Client: The target is an Lrp/AsnC family transcriptional regulator from Alphaproteobacteria: MSLDALDTRILTALQEDSRIPLNDLAEKVASSRSAVWRRIQKMEADGVIKNYTVILDPEKVGLGVMVFASVKMQAHSRDLLPHFLEKVREFPEVIECHTLMGDIDFLIKIRVKDVTAYETFFWTKLSQIDGVREISSSIALTAVKNTTMLALTPAG

The starting design is an 89-residue minibinder: SLRDKIREILREIADRYGLSEDEFEDGSEIALKIVKSGDPGKLRRFFLYMIEYLQHEGVSEEEKEDIKRHVKGAHKRAMKLMREYLASQ

A model of the two together, with the target as the first chain:
Amino acid sequence: MSLDALDTRILTALQEDSRIPLNDLAEKVASSRSAVWRRIQKMEADGVIKNYTVILDPEKVGLGVMVFASVKMQAHSRDLLPHFLEKVREFPEVIECHTLMGDIDFLIKIRVKDVTAYETFFWTKLSQIDGVREISSSIALTAVKNTTMLALTPAG
Amino acid sequence: SLRDKIREILREIADRYGLSEDEFEDGSEIALKIVKSGDPGKLRRFFLYMIEYLQHEGVSEEEKEDIKRHVKGAHKRAMKLMREYLASQ
């Protein structure tokens, strides 16, 4: 699917403020209400716009500690990779998990109340998954940048 | 057919509030795709955005309430079609 310049301007504005009224959005992107309306509807139906959700301040909801965990699986534990992924999907403490190409098999992002809560999660859940060889944890300090915004360029 | 039922719902809105034929055709195909996806959140947003679109600056407060009422009714009918479609899969 290819996004043109108008699509890109609409998406950029929506990423900044998804509550922007249609009239204001149409003016901002220099297009008609009808064109903007139809393009947004199409992008939602096509899944370019995935969801409308809110972004919470983790400290204000009591989840001020973020931990990055690098996971290395045991050699010859390839058949346990689906099990690992399945378990990780079940953990509400885990907000992100990626498979990696290289020496580390997974990078996991965890949000918890405090360091004690991470220790409990680590020993009772994460470290208990079959096939895990090594887990390296790093507690995040200052969040210098953490954005959901994607910088878009028009196709073609 | 599901397409025909979706088109009937949107035709009533289009005739009542003056959607262009292009808007009706595009909207009908988009609504059909959303109904088949089974995503109630997308269906709700489709109709909420239609309300905003129809409530342009020249619309009286009385007509704004009329638009809300009729489009919410269309949403409920489309939601019923979505549940029926999913049950048939």

What is the site like?

Consultant: It is mostly helical. The target offers nonpolar L22, W37 and I40, basic R33, R38 and K42, and acidic E44 and D46. Nothing here is measured; all structures and outcomes are predictions. The starting design, our first baseline, has no reliably modelled position on the target.

Client: Does the edit H56D make this binder stickier to the target?

Consultant: Yes, it is predicted to be stickier, and this mutant becomes the baseline. D56, in a binder loop, forms a salt bridge with target R33 and a hydrogen bond to target N23. Pairing an acid with that arginine plausibly helps settle the binder in place.

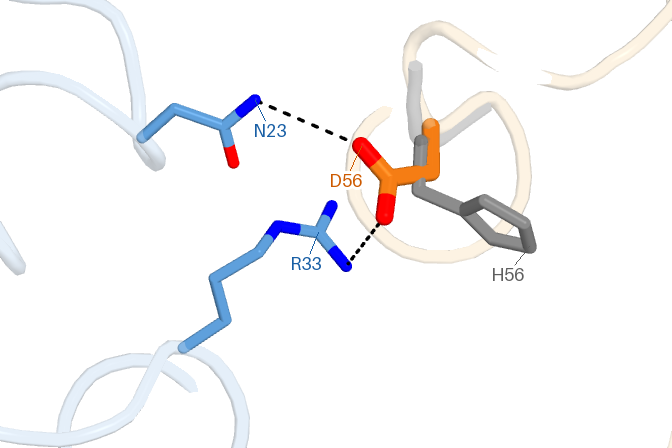
H56D beside target N23 and R33, with the old side chain gray, the new one orange and target residues blue. Throughout, dashed lines are the polar contacts of just the one model drawn; the text follows the consensus of the predictions, so the two can differ.

Client: How's binding affected by D22E, G27V and S37R, all in helix 2?

Consultant: Very positively, by prediction, and all three join the baseline. D22 only grazes target R38, whereas the longer E22 makes a salt bridge. Binder G27 and S37 have no lasting contacts, but V27 rests against target W37 and R37 hydrogen-bonds to the backbone of target A45. Elsewhere, binder K42 and E52 gain hydrogen bonds, while D56 loses its bond to target N23. This mutant alone cannot apportion the credit.

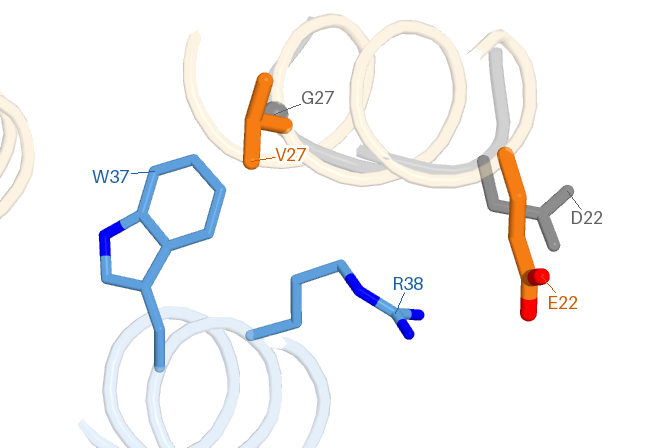
D22E and G27V with target W37 and R38.

Client: E23L in helix 2, with G41K and Y49F in helix 3: keep or toss, binding-wise?

Consultant: Toss; predicted binding worsens. L23 still lies against target W37 and R38 but lacks E23's hydrogen bond to target S34, and binder L19 and E22 lose some packing. Position 41 stays off the target, while F49 adds contact with target L22. The losses around position 23 are a plausible cause, though not an isolated one.

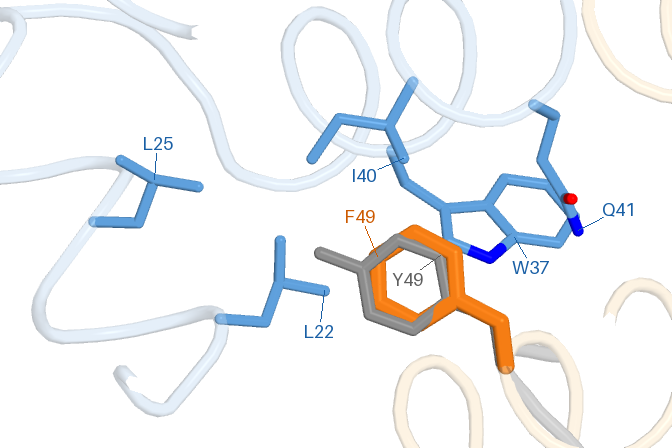
Y49F among target L22, W37, I40 and Q41.

Client: Does Y53R, in helix 3, weaken binding?

Consultant: Yes, it is predicted to weaken it greatly. Binder Y53 nestles among target L22, R33, S34 and W37, and with arginine there the binder has no dependable placement. Likely the patch needs the aromatic ring, and a positive charge sits poorly beside target R33.

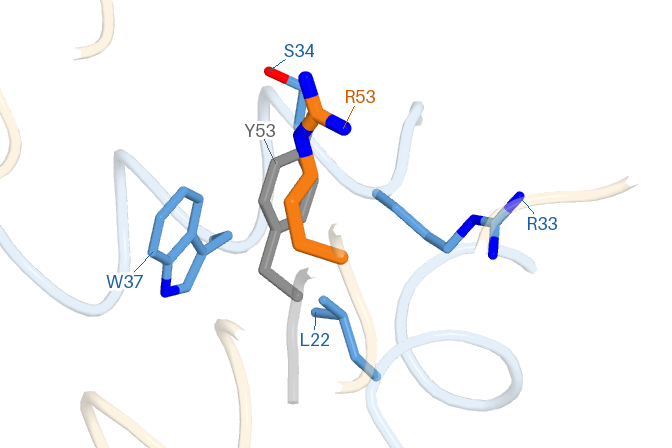
Y53R with target L22, R33, S34 and W37.

Client: In what direction, if any, would F46L in helix 3 and D56G in the loop move binding?

Consultant: Sharply downward, as modelled. L46 keeps the backbone hydrogen bond to target Q41 but loses the phenylalanine's packing against it. G56 gives up the salt bridge and hardly reaches target R33. Either loss could matter, and glycine may also loosen the loop.

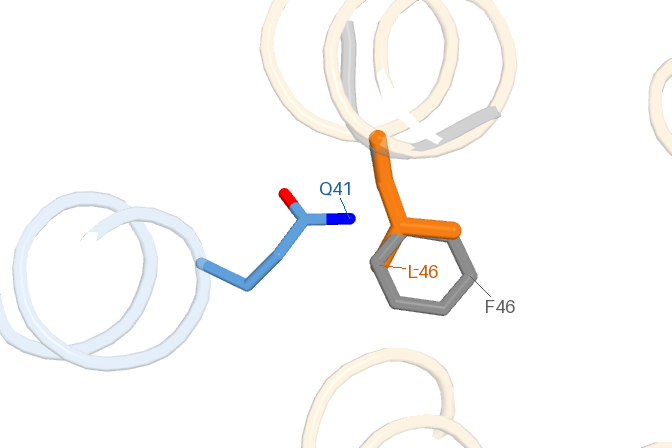
F46L beside target Q41.

Client: If you tried D26N in helix 2 with E52M in helix 3, what would you anticipate?

Consultant: A large decline in computed binding, with no trustworthy bound arrangement. In the baseline, D26 forms a salt bridge with target R38, and E52 hydrogen-bonds to the backbone of target L22. Asparagine lacks the charge and methionine is a poor hydrogen-bond partner, so both edits are suspects.

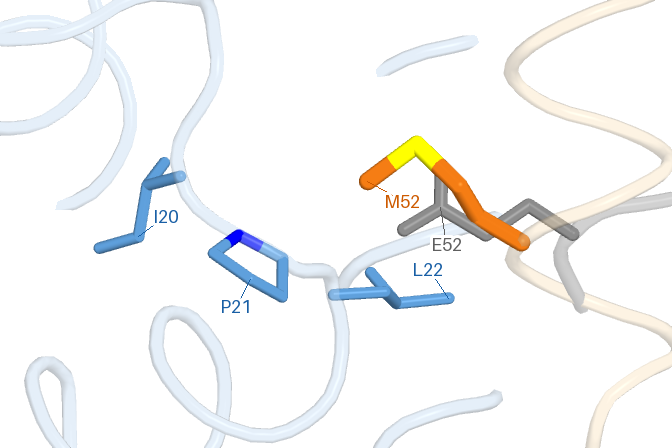
E52M near target I20, P21 and L22.

Client: Do K42E in helix 3 and E57S in the loop make the binder stickier?

Consultant: No, far less sticky in the prediction, and its placement becomes uncertain. Binder K42 donates hydrogen bonds to the backbone of target E44 and I49, which glutamate cannot do. Binder E57 merely brushes target N23, so I suspect K42E more, though the edits are not separated.

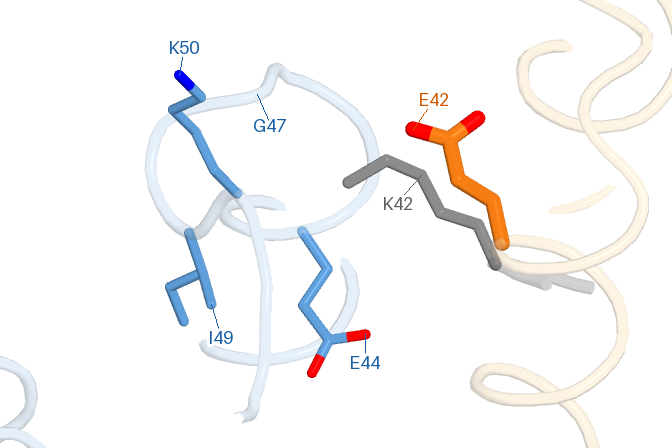
K42E with target E44, G47, I49 and K50.

Client: How's binding affected by I34M in helix 2 together with Y49F?

Consultant: Positively, the predictions say, and both enter the baseline. Binder I34 touches target A45, while the longer M34 also reaches E44. F49 keeps the tyrosine's contacts with target W37, I40 and Q41 and adds L22. Broader packing probably explains the gain, but neither edit can claim it alone.

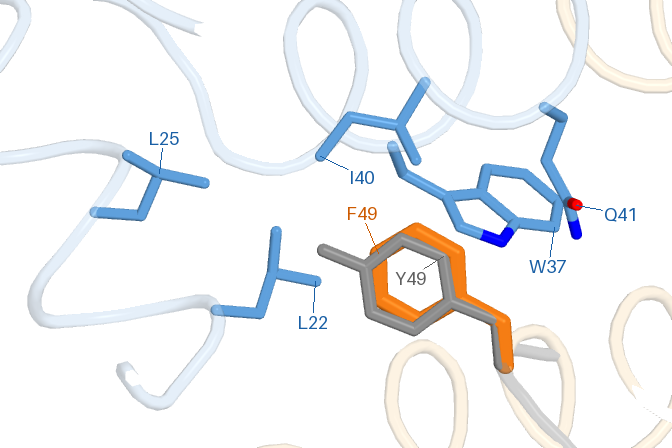
Y49F against target L22, L25, W37, I40 and Q41.

Client: K33R in helix 2: keep or toss?

Consultant: Either. Predicted binding is about the same, so the baseline retains K33. Both side chains lean on target A45 and form a salt bridge with target D46, suggesting that either long, positive residue serves.

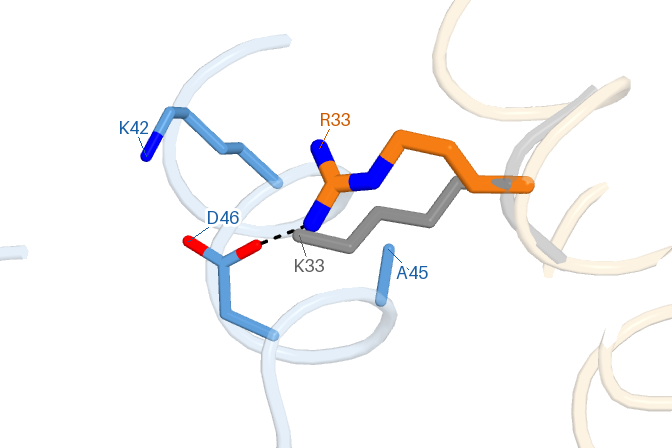
K33R beside target K42, A45 and D46.

Client: Do E23V and F49R weaken binding?

Consultant: Yes, they are expected to. V23 loses the hydrogen bond to target S34. R49 gains a salt bridge with target E44 and a hydrogen bond to target Y52, but leaves target L22 and W37. Binder L19 and E22 lose packing, as in the E23L mutant, and binder K42 loses its bond to target E44. The new polar contacts apparently fail to repay these losses.

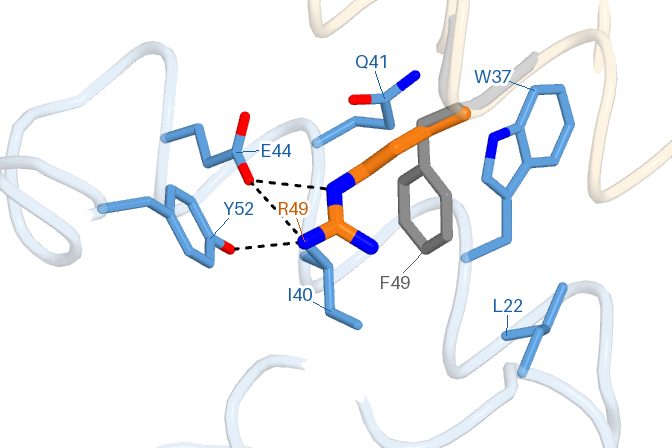
F49R with target L22, W37, I40, Q41, E44 and Y52.

Client: In what direction, if any, would the loop edits D56N and V59T move binding?

Consultant: No direction; modelled binding stays roughly put, and the baseline stands. N56 trades the salt bridge with target R33 for a hydrogen bond, while position 59 has no persistent target contact either way. A neutral polar partner seems enough for that arginine.

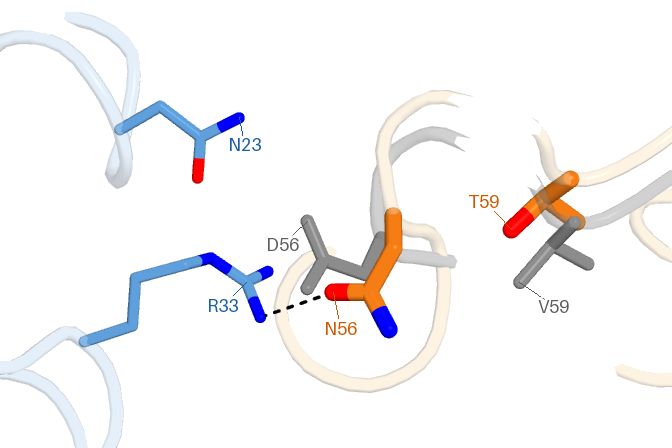
D56N and V59T with target N23 and R33.

Client: What would you anticipate from E22D, R37S and D56N together?

Consultant: Essentially no change in predicted binding, so none is carried forward. D22 loses the salt bridge with target R38, S37 loses the bond to target A45, and binder K42 lets go of target I49. N56 again hydrogen-bonds to target R33. Since undoing D22E and S37R appears to cost little, G27V may account for much of their shared gain, although the baseline has changed since then.

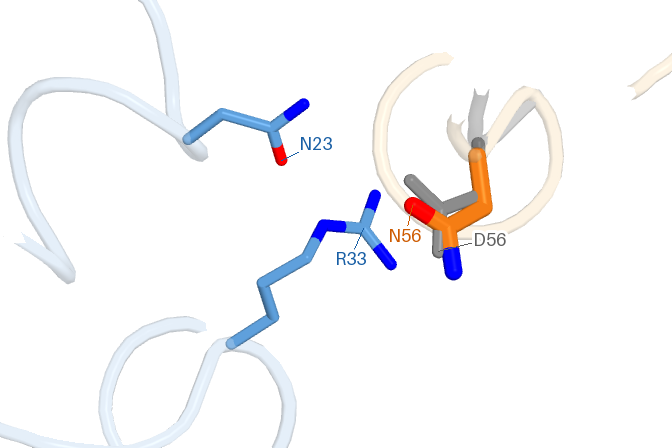
D56N near target N23 and R33.

Client: Does I30H, in helix 2, make the binder stickier?

Consultant: No, it is computed to be much less sticky, with no convincing fit to the target. Binder I30 lies against target Q41 and K42. Their side chains have nonpolar stems, which probably suit isoleucine better than a flat, polar histidine.

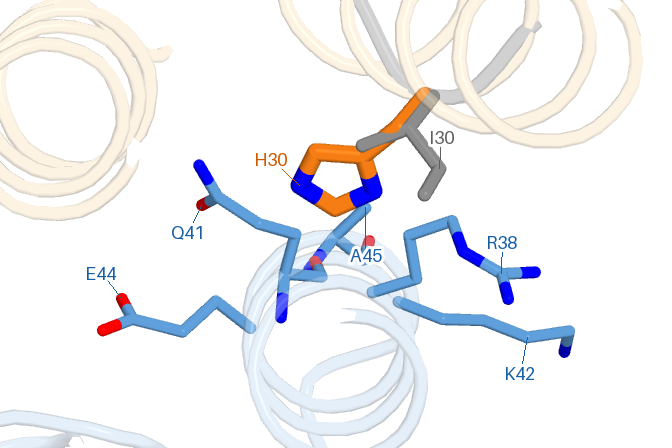
I30H laid onto the baseline's pose, with target R38, Q41, K42, E44 and A45.

Client: How's binding affected by R45M in helix 3?

Consultant: Negatively, by prediction. Binder R45 forms a salt bridge with target E44 and rests against target Y52, whereas M45 holds neither contact. A long side chain alone seems insufficient without the positive charge.

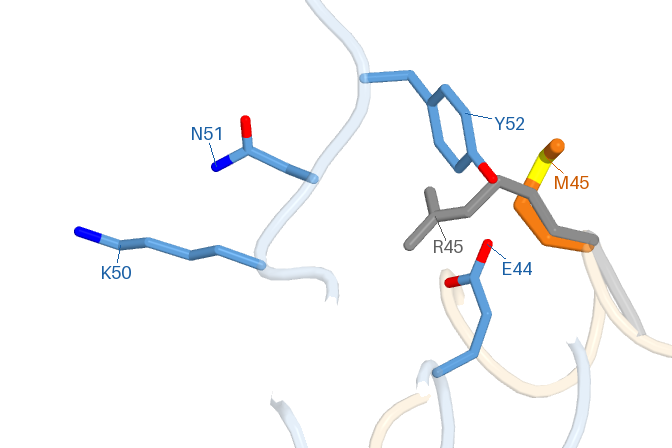
R45M with target E44, K50, N51 and Y52.

Client: E23Y: keep or toss, binding-wise?

Consultant: Toss; predicted binding worsens greatly, and the binder has no settled position. E23 hydrogen-bonds to target S34 while fitting against target W37 and R38. Leucine and valine keep that packing without the bond, but tyrosine may be too bulky for the space.

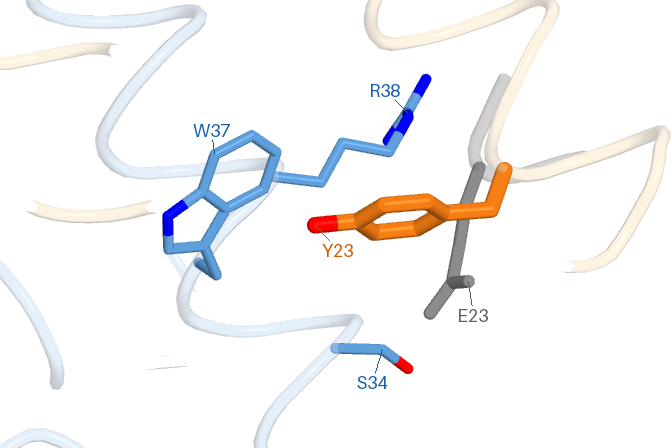
E23Y beside target S34, W37 and R38.

Client: Does F46Y weaken binding?

Consultant: Yes, severely in the predictions, which leave the binder's placement unresolved. Binder F46 sits against target Q41, and tyrosine only adds a hydroxyl. That group may be crowded or buried without a partner, but the contacts do not explain so large a drop.

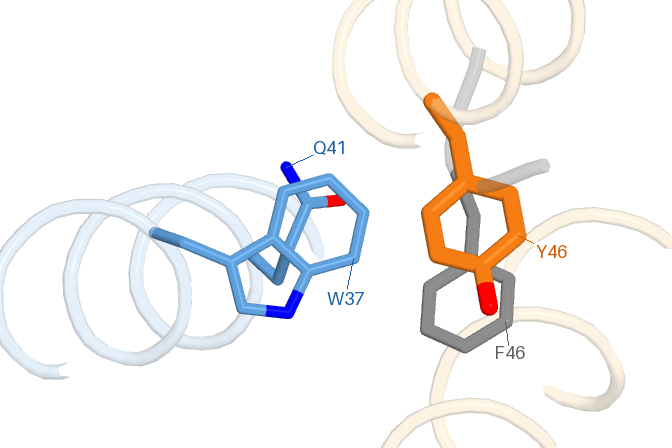
F46Y with target W37 and Q41.

Client: If you tried R45I, Y53W and E57S, what would you anticipate?

Consultant: A steep decline in expected binding, with no credible docking. Isoleucine cannot replace R45's salt bridge with target E44, and tryptophan may overfill Y53's place among target L22, R33, S34 and W37. Binder E57 has little contact to lose. The single edits at 45 and 53 suggest both are sensitive, but the blame here cannot be divided.

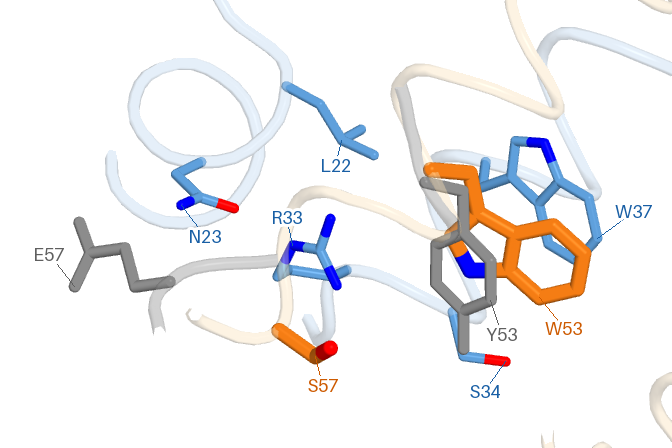
Y53W and E57S laid onto the baseline's pose, with target L22, N23, R33, S34 and W37.

Client: Which design comes out best overall?

Consultant: The one carrying D22E, G27V, I34M, S37R, Y49F and H56D. It is predicted to bind far better than the start, with a confidently modelled interface.

Its sequence is: SLRDKIREILREIADRYGLSEEEFEDVSEIALKMVKRGDPGKLRRFFLFMIEYLQDEGVSEEEKEDIKRHVKGAHKRAMKLMREYLASQ

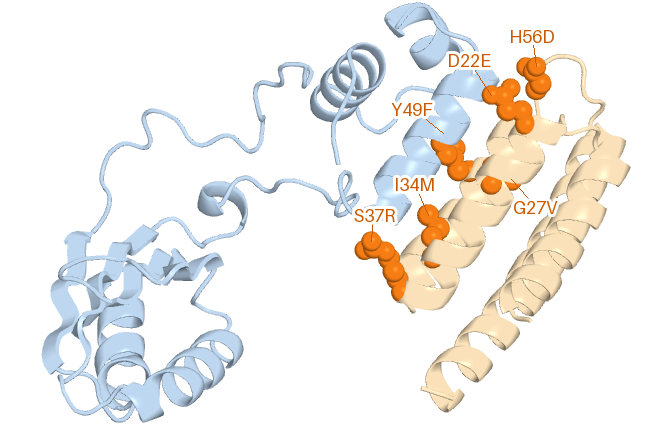
The final complex, with the target pale blue, the binder pale orange and side chains that differ from the start as orange spheres.

Client: So what does this target want from a binder?

Consultant: The predictions favor helices 2 and 3 laying nonpolar and aromatic side chains across the site. Binder V27, F49 and Y53 gather around target W37, joined by L19 and M50. Binder I30 and F46 cover target Q41, and M34 reaches target E44 and A45.

Around that center, they favor matched polar partners: binder E23 for target S34, binder R45 for target E44, and aspartate or asparagine at 56 for target R33. Binder D26, facing target R38, and binder K42 and E52, bonding to the target's backbone, also look worth keeping, though that evidence comes from combined edits. Binder position 33 accepts lysine or arginine, and positions 22, 37 and 59 appear forgiving.

The predictions disfavor histidine at binder position 30, tyrosine at 23 or 46, arginine at 53, and removing the charge at 45. Arginine at 49 and glycine at 56 are also doubtful, though each appears only alongside another edit.